Researcher: What surface does this nanobody cover on its target, a DUF5318 domain-containing protein from an unclassified Corynebacterium? Here are the sequences.

Target: MATFSTPVSHMLQRAQALRGLKAGTRRQEELCDASFLLSTAAQFHGTQAGRTCPVCASDELKEVLWVHGEELGRASNTARTHEEILRMADAGAHFEVHTVEVCPACRWNHILVARSVGPDEKPK

Starting binder: QVQLVESGGGLVQAGASLRLSCAASGSFSSIYRLGYGWYRQAPGKQRELVAAIDAREDGSNYADSVKGRFTISRDRAKNMVYLQMNSLKPEDTAVYYCNFEYRRRGSLRESWGQGTQVTVSS

In silico complex, binder last:
Amino acid sequence: MATFSTPVSHMLQRAQALRGLKAGTRRQEELCDASFLLSTAAQFHGTQAGRTCPVCASDELKEVLWVHGEELGRASNTARTHEEILRMADAGAHFEVHTVEVCPACRWNHILVARSVGPDEKPK
Amino acid sequence: QVQLVESGGGLVQAGASLRLSCAASGSFSSIYRLGYGWYRQAPGKQRELVAAIDAREDGSNYADSVKGRFTISRDRAKNMVYLQMNSLKPEDTAVYYCNFEYRRRGSLRESWGQGTQVTVSS
């Protein structure tokens, strides 16, 4: 059975990034840097965020579950469903799962919540 | 400026195959390439993204409605993007558009082709 870490909120970091943009201490191209794969994954497989993009006000803002980890190989840096994540952890992988907001219109993206996930903590 | 021209559309029967081509031309200097997409628009419907390919890494994404039937690919040397469409259905009837996304001096930019008609008869 998969084990998830306690979630880590990134909302304070998100607020700091947006304040930096507003104050001119961060550039838009630094923050609106979603990779093409992340942006298209959000368009094809993301869920509607229910709020506008904090940078460009687009109503296209999406949320995705994005996975990353060396043990994932080719599956690293892909969007996954919760069920797929459970299967990957049950197969023995340890990796990160990020709930990420992504704006396809301007390429804004930010982690909202991060978790580590892996198989049962019993020794192998 | 990057210009895109689509070709390869036509009238075919259900179950047939077509290969669309998108020729990219113009100035590529001083740009950071992001990726290419094929969109389609049927009469009375919104334009939809059906296939996308990353310009810098191997990787492609597809709409569920075409996954397994359509394949997007590139020829980097010729600046060509292709859409192989197999097992065509009447529901695939649309104008197909090629799209290129890039950045110039940090600004997100895109180019669109004029479209090519694909008609699939039952």

Modeller: It covers a helical face bearing the target's F36, L37, T40 and F44, and reaches C32 in a loop and R107 on a strand. Numbering is sequential along each chain, without an antibody scheme. Every structure and binding effect here is a computational prediction rather than a measurement.

Researcher: Does I53Y, in the binder's CDR2, strengthen or weaken the complex?

Modeller: It is predicted to weaken it greatly. I53 only grazes the target's F36, and with tyrosine no reliable binding pose emerges. So slight a contact explains little, though the larger ring may disturb the loop.

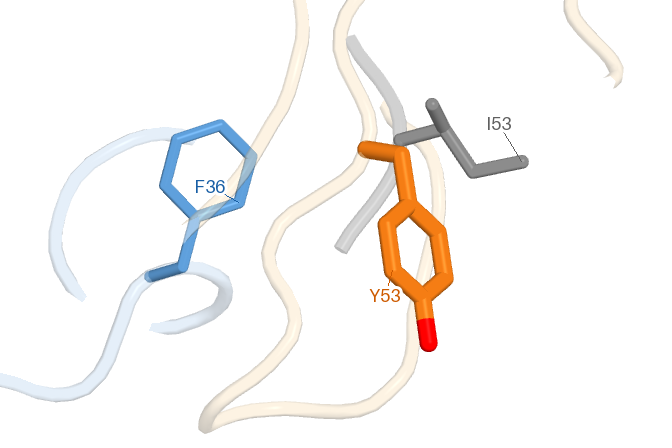
I53Y overlaid on the earlier pose near the target's F36, with the old side chain gray, the new one orange and target residues blue. Dashes in these pictures mark polar contacts in a single prediction; the text goes by what most predictions agree on, which may be fewer bonds.

Researcher: Summarise the binding consequence of G35V/S60A, in CDR1 and CDR2.

Modeller: Predicted binding is sharply reduced. The binder's G35 brushes the target's F36, S60 has no lasting contact, and the variant's placement is uncertain. Valine adds bulk and restricts the backbone, but neither replacement can be singled out.

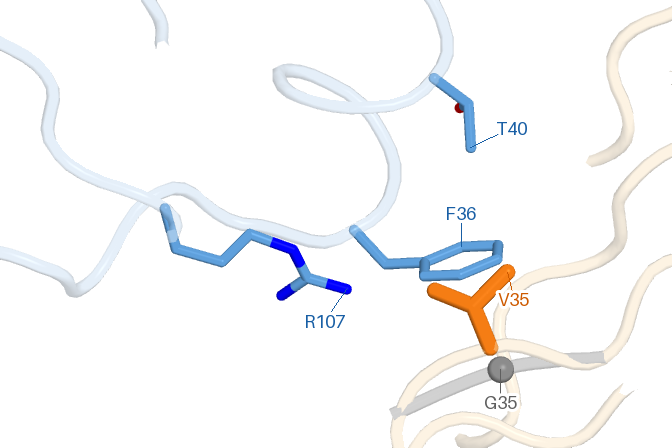
G35V overlaid on the earlier pose, with the target's F36, T40 and R107.

Researcher: How does E101R, in CDR3, alter recognition of the target?

Modeller: Recognition is predicted to worsen greatly. The binder's E101 rests against the target's F36 and forms a salt bridge with R107. Arginine gives no dependable pose, plausibly because it sets one positive charge against another.

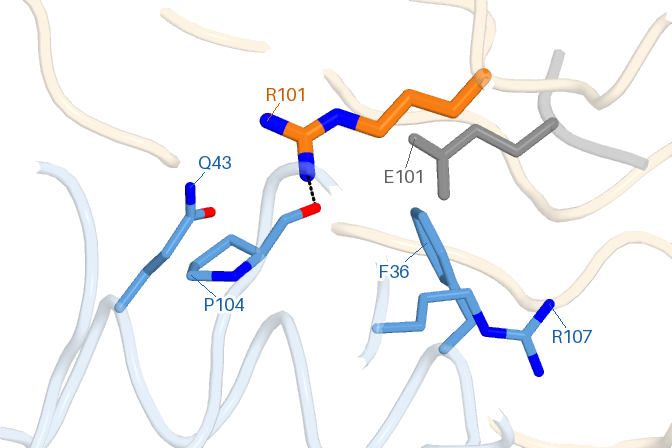
E101R with the target's F36, Q43, P104 and R107.

Researcher: State how Y36N/A52L/R103Y, spread across the CDRs, alters the interaction.

Modeller: The modelled interaction is diminished, with no settled pose. In the starting binder, Y36 skims the target's F36, A52 lies against F36 and T40, and R103 hydrogen-bonds to the backbone of C32. Leucine might crowd the helix, or tyrosine might miss that backbone bond.

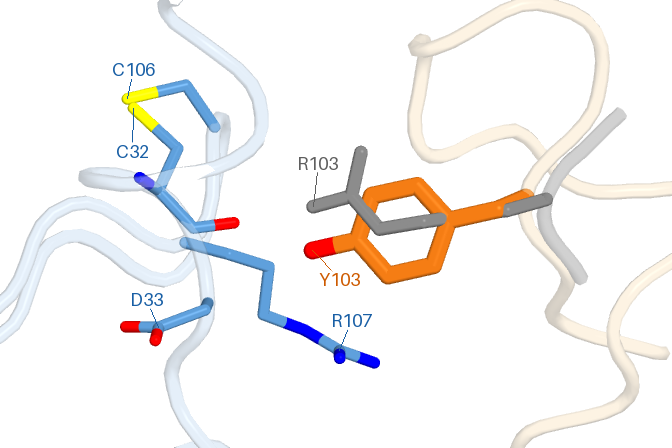
R103Y overlaid on the earlier pose, with the target's C32, D33, C106 and R107.

Researcher: Would G59M/E101Q/S107P, in CDR2 and CDR3, bind any differently from the current lead?

Modeller: No, essentially no differently in the prediction, so the starting design stays. The binder's Q101 keeps the F36 contact and replaces the salt bridge to the target's R107 with a hydrogen bond, suggesting that the charge is dispensable. Position 59 trades a faint touch on L37 for one on R74, and binder position 107 has no stable contact either way. The binder's N61 loses its hydrogen bond to T40.

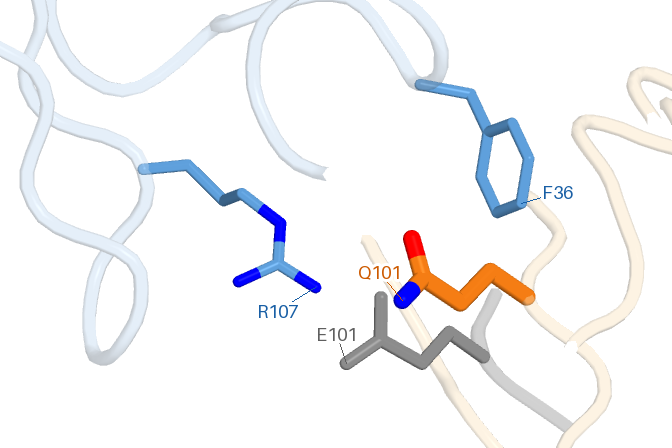
E101Q with the target's F36 and R107.

Researcher: Assume L34F/L108Y is introduced, in CDR1 and CDR3. Is binding predicted to drop?

Modeller: Yes, steeply. The binder's L34 lightly touches the target's F36, while L108 leans on R107. With aromatic rings in their place, the complex has no trustworthy arrangement. Either may be too bulky.

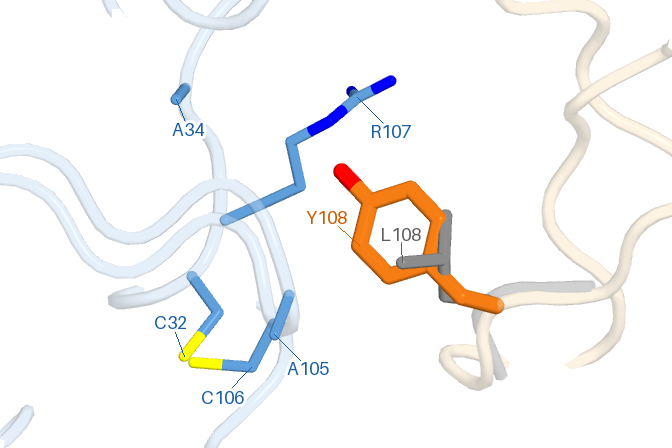
L108Y overlaid on the earlier pose, with the target's C32, A105, C106 and R107.

Researcher: Does G59M/E110Q, in CDR2 and CDR3, strengthen or weaken the complex?

Modeller: It is predicted to strengthen it, and becomes the current lead. Where the binder's G59 hardly reaches the target's L37, methionine packs against it, a natural hydrophobic pairing. Position 110 makes no steady contact before or after. The binder's A52 gains F44, while N61 loses its bond to T40. The new packing may help, but G59M also appears in the neutral variant, so it cannot take sole credit.

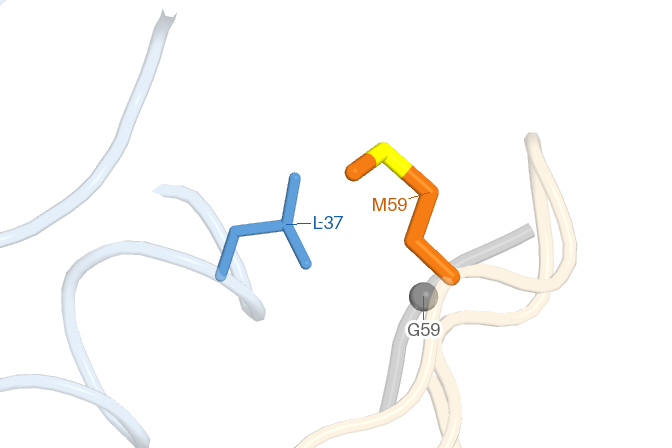
G59M with the target's L37.

Researcher: Summarise the binding consequence of E101Q/Y102W/R103E, all in CDR3.

Modeller: Computed binding is much reduced, and no pose is convincing. The lead's E101 contacts the target's F36 and R107, Y102 has no regular partner, and R103 bonds to the C32 backbone. Glutamate cannot donate that hydrogen bond and brings negative charge near the target's D33. Since E101Q is tolerated in an earlier variant, suspicion falls on R103E or the bulky Y102W.

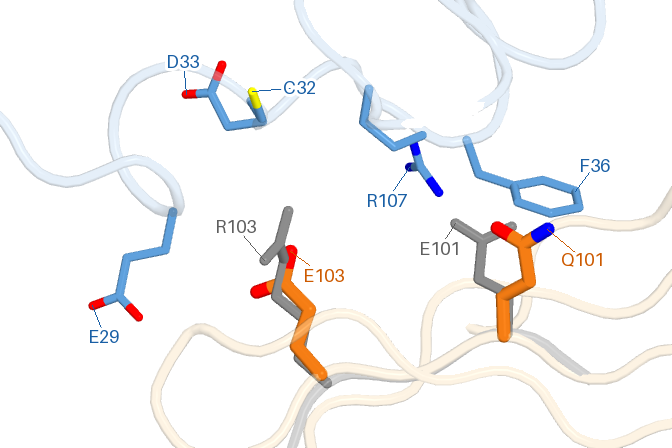
E101Q and R103E overlaid on the earlier pose, with the target's E29, C32, D33, F36 and R107.

Researcher: How does S107P alone, in the binder's CDR3, alter recognition?

Modeller: Predicted recognition improves, and the replacement joins the lead. Serine has no steady partner, whereas proline nestles against the target's Q28. The interface also shifts: the binder's Y39 gains a hydrogen bond to Q43, and M59 and N61 settle onto F36, while L49 leaves T40 and A52 leaves T40 and F44. Proline may stiffen the loop usefully, though its lack of contact in the neutral variant suggests that context matters.

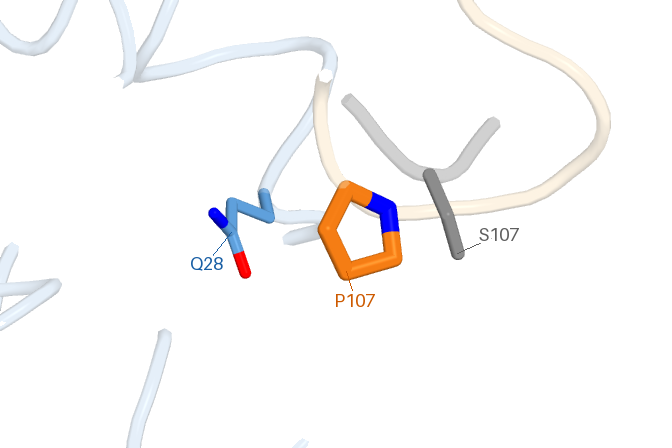
S107P with the target's Q28, the old binder overlaid on the new pose.

Researcher: State how G35V/S60A/E101Q alters the interaction.

Modeller: The predicted interaction is enhanced, and these replacements are all carried forward. The binder's G35 has no stable contact in the lead, but valine presses its hydrophobic side chain against the target's F36. Position 60 just brushes F36 before and after. Q101 gives up the salt bridge and only grazes the target's P104 and R107. G35V/S60A fares badly in the starting design, so its effect seems to depend on E101Q, the changes accumulated in the lead, or both.

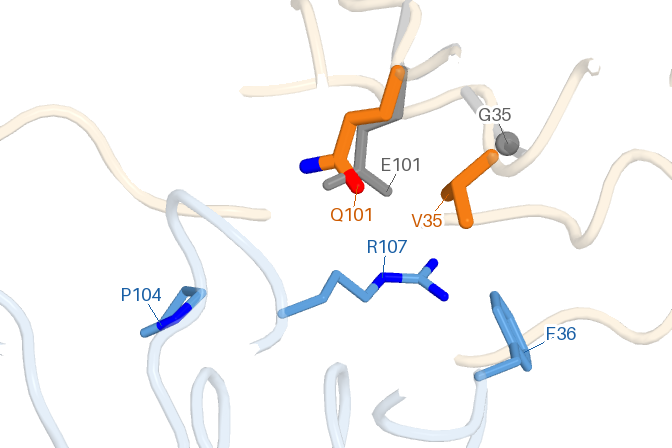
E101Q and G35V with the target's F36, P104 and R107.

Researcher: Would L34I, in CDR1, bind any differently from the current lead?

Modeller: Yes, more strongly by prediction, and it is kept. Leucine scarcely meets the target's R107, while isoleucine packs against it, and the binder's Q101 gains a hydrogen bond to the same arginine. Branching nearer the backbone may help hold that long side chain in place.

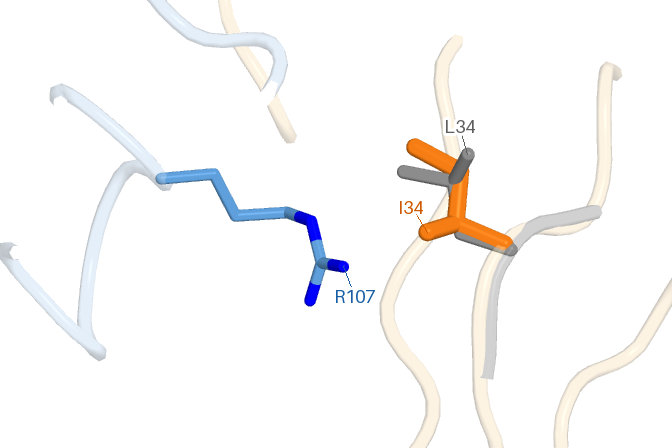
L34I with the target's R107.

Researcher: Assume I34K/R103K is introduced. Is binding predicted to drop?

Modeller: Yes, heavily, with no credible pose. Lysine at binder position 34 swaps hydrophobic packing on the target's R107 for a potentially repulsive charge. The binder's R103 lies against E29 and bonds to the C32 backbone, and lysine keeps its charge but lacks its broad guanidinium group. Either change could be responsible.

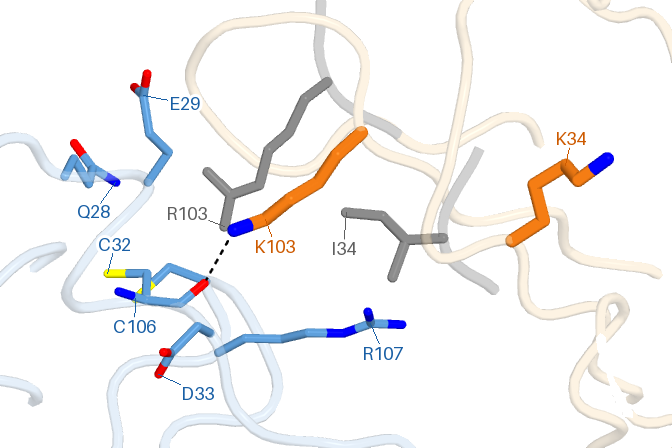
R103K and I34K with the target's E29, C32, D33 and R107.

Researcher: Does D54S/M59F/P107S, in CDR2 and CDR3, strengthen or weaken the complex?

Modeller: The prediction is a far weaker complex of uncertain geometry. In the lead, D54 sits against the target's F36, M59 spans F36 and L37, and P107 meets Q28. Restoring serine undoes a favorable replacement, while a shorter residue at 54 and a rigid ring at 59 may fit the helix less well. Their effects cannot be separated.

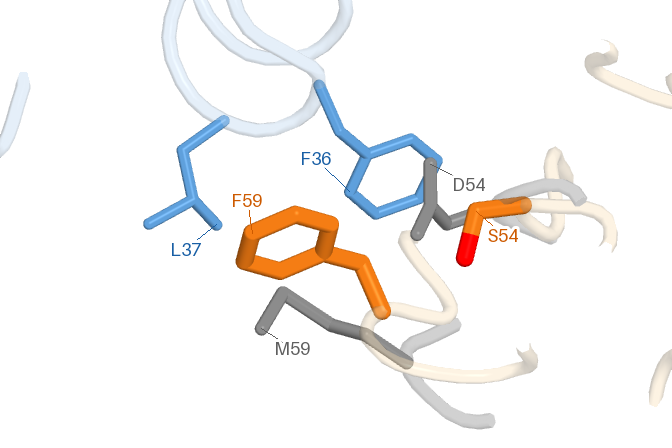
M59F and D54S overlaid on the earlier pose, with the target's F36 and L37.

Researcher: Summarise the binding consequence of Q110I, in CDR3.

Modeller: Modelled binding is greatly reduced. Glutamine and isoleucine alike only skim the target's A105, so the direct contact does not explain it. However, the binder's Q101 loses its hydrogen bonds to the target's R107 and P104 backbone, suggesting that position 110 supports the loop indirectly.

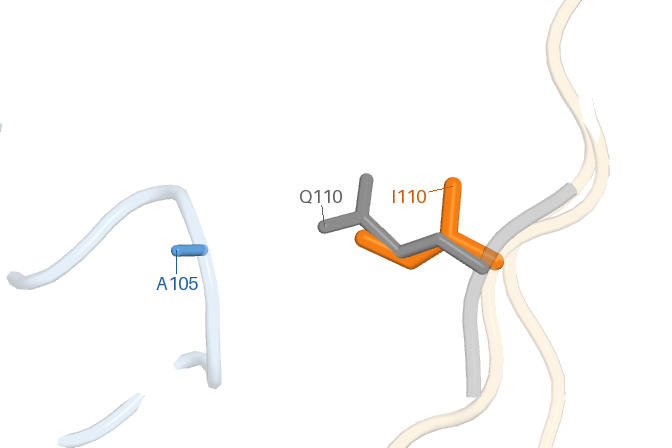
Q110I with the target's A105.

Researcher: How does A52I/N61W, in CDR2, alter recognition?

Modeller: Recognition worsens markedly in the prediction, and no pose holds up. The lead's A52 lies against the target's F36, while N61 fits among F36, T40 and F44 and is again hydrogen-bonded to T40. Larger residues probably overfill this close fit, though neither is tried alone.

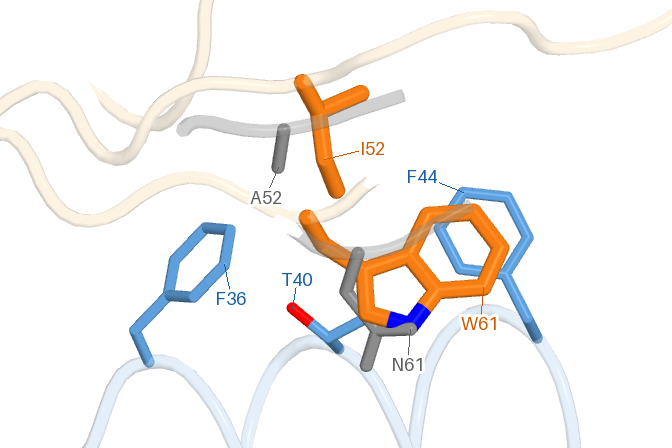
N61W and A52I with the target's F36, T40 and F44.

Researcher: Which design is best overall?

Modeller: The lead carrying L34I/G35V/G59M/S60A/E101Q/S107P/E110Q. It is predicted to bind far better than the start, with a confidently modelled interface.

Final binder: QVQLVESGGGLVQAGASLRLSCAASGSFSSIYRIVYGWYRQAPGKQRELVAAIDAREDMANYADSVKGRFTISRDRAKNMVYLQMNSLKPEDTAVYYCNFQYRRRGPLRQSWGQGTQVTVSS

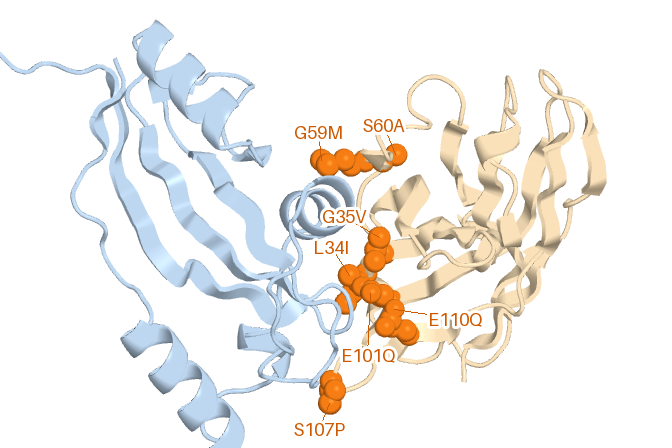
The final complex, with the target pale blue, the binder pale orange and side chains that differ from the start as orange spheres.

Researcher: What does this target want from a binder?

Modeller: The predictions favor close, modestly sized side chains around the target's F36: the binder's V35, A52, D54 and N61, with flexible M59 also covering L37. N61 offers a polar group to T40, while framework residues L49 and A63 cover F44 and Y39 bonds to Q43.

Around the target's R107, they favor aliphatic I34 and L108 and a hydrogen-bonding Q101, apparently supported by Q110. The binder's R103 reaches E29 and the C32 backbone, the G106 backbone bonds to E29, and P107 meets Q28.

They disfavor positive charge facing the target's R107, tyrosine at binder position 53 and isoleucine at 110. Variants that enlarge A52, put aromatic rings at 34, 59, 61 or 108, or replace R103 also fare poorly, though always alongside other changes. Context matters too, since V35 and A60 are favored only together with other replacements.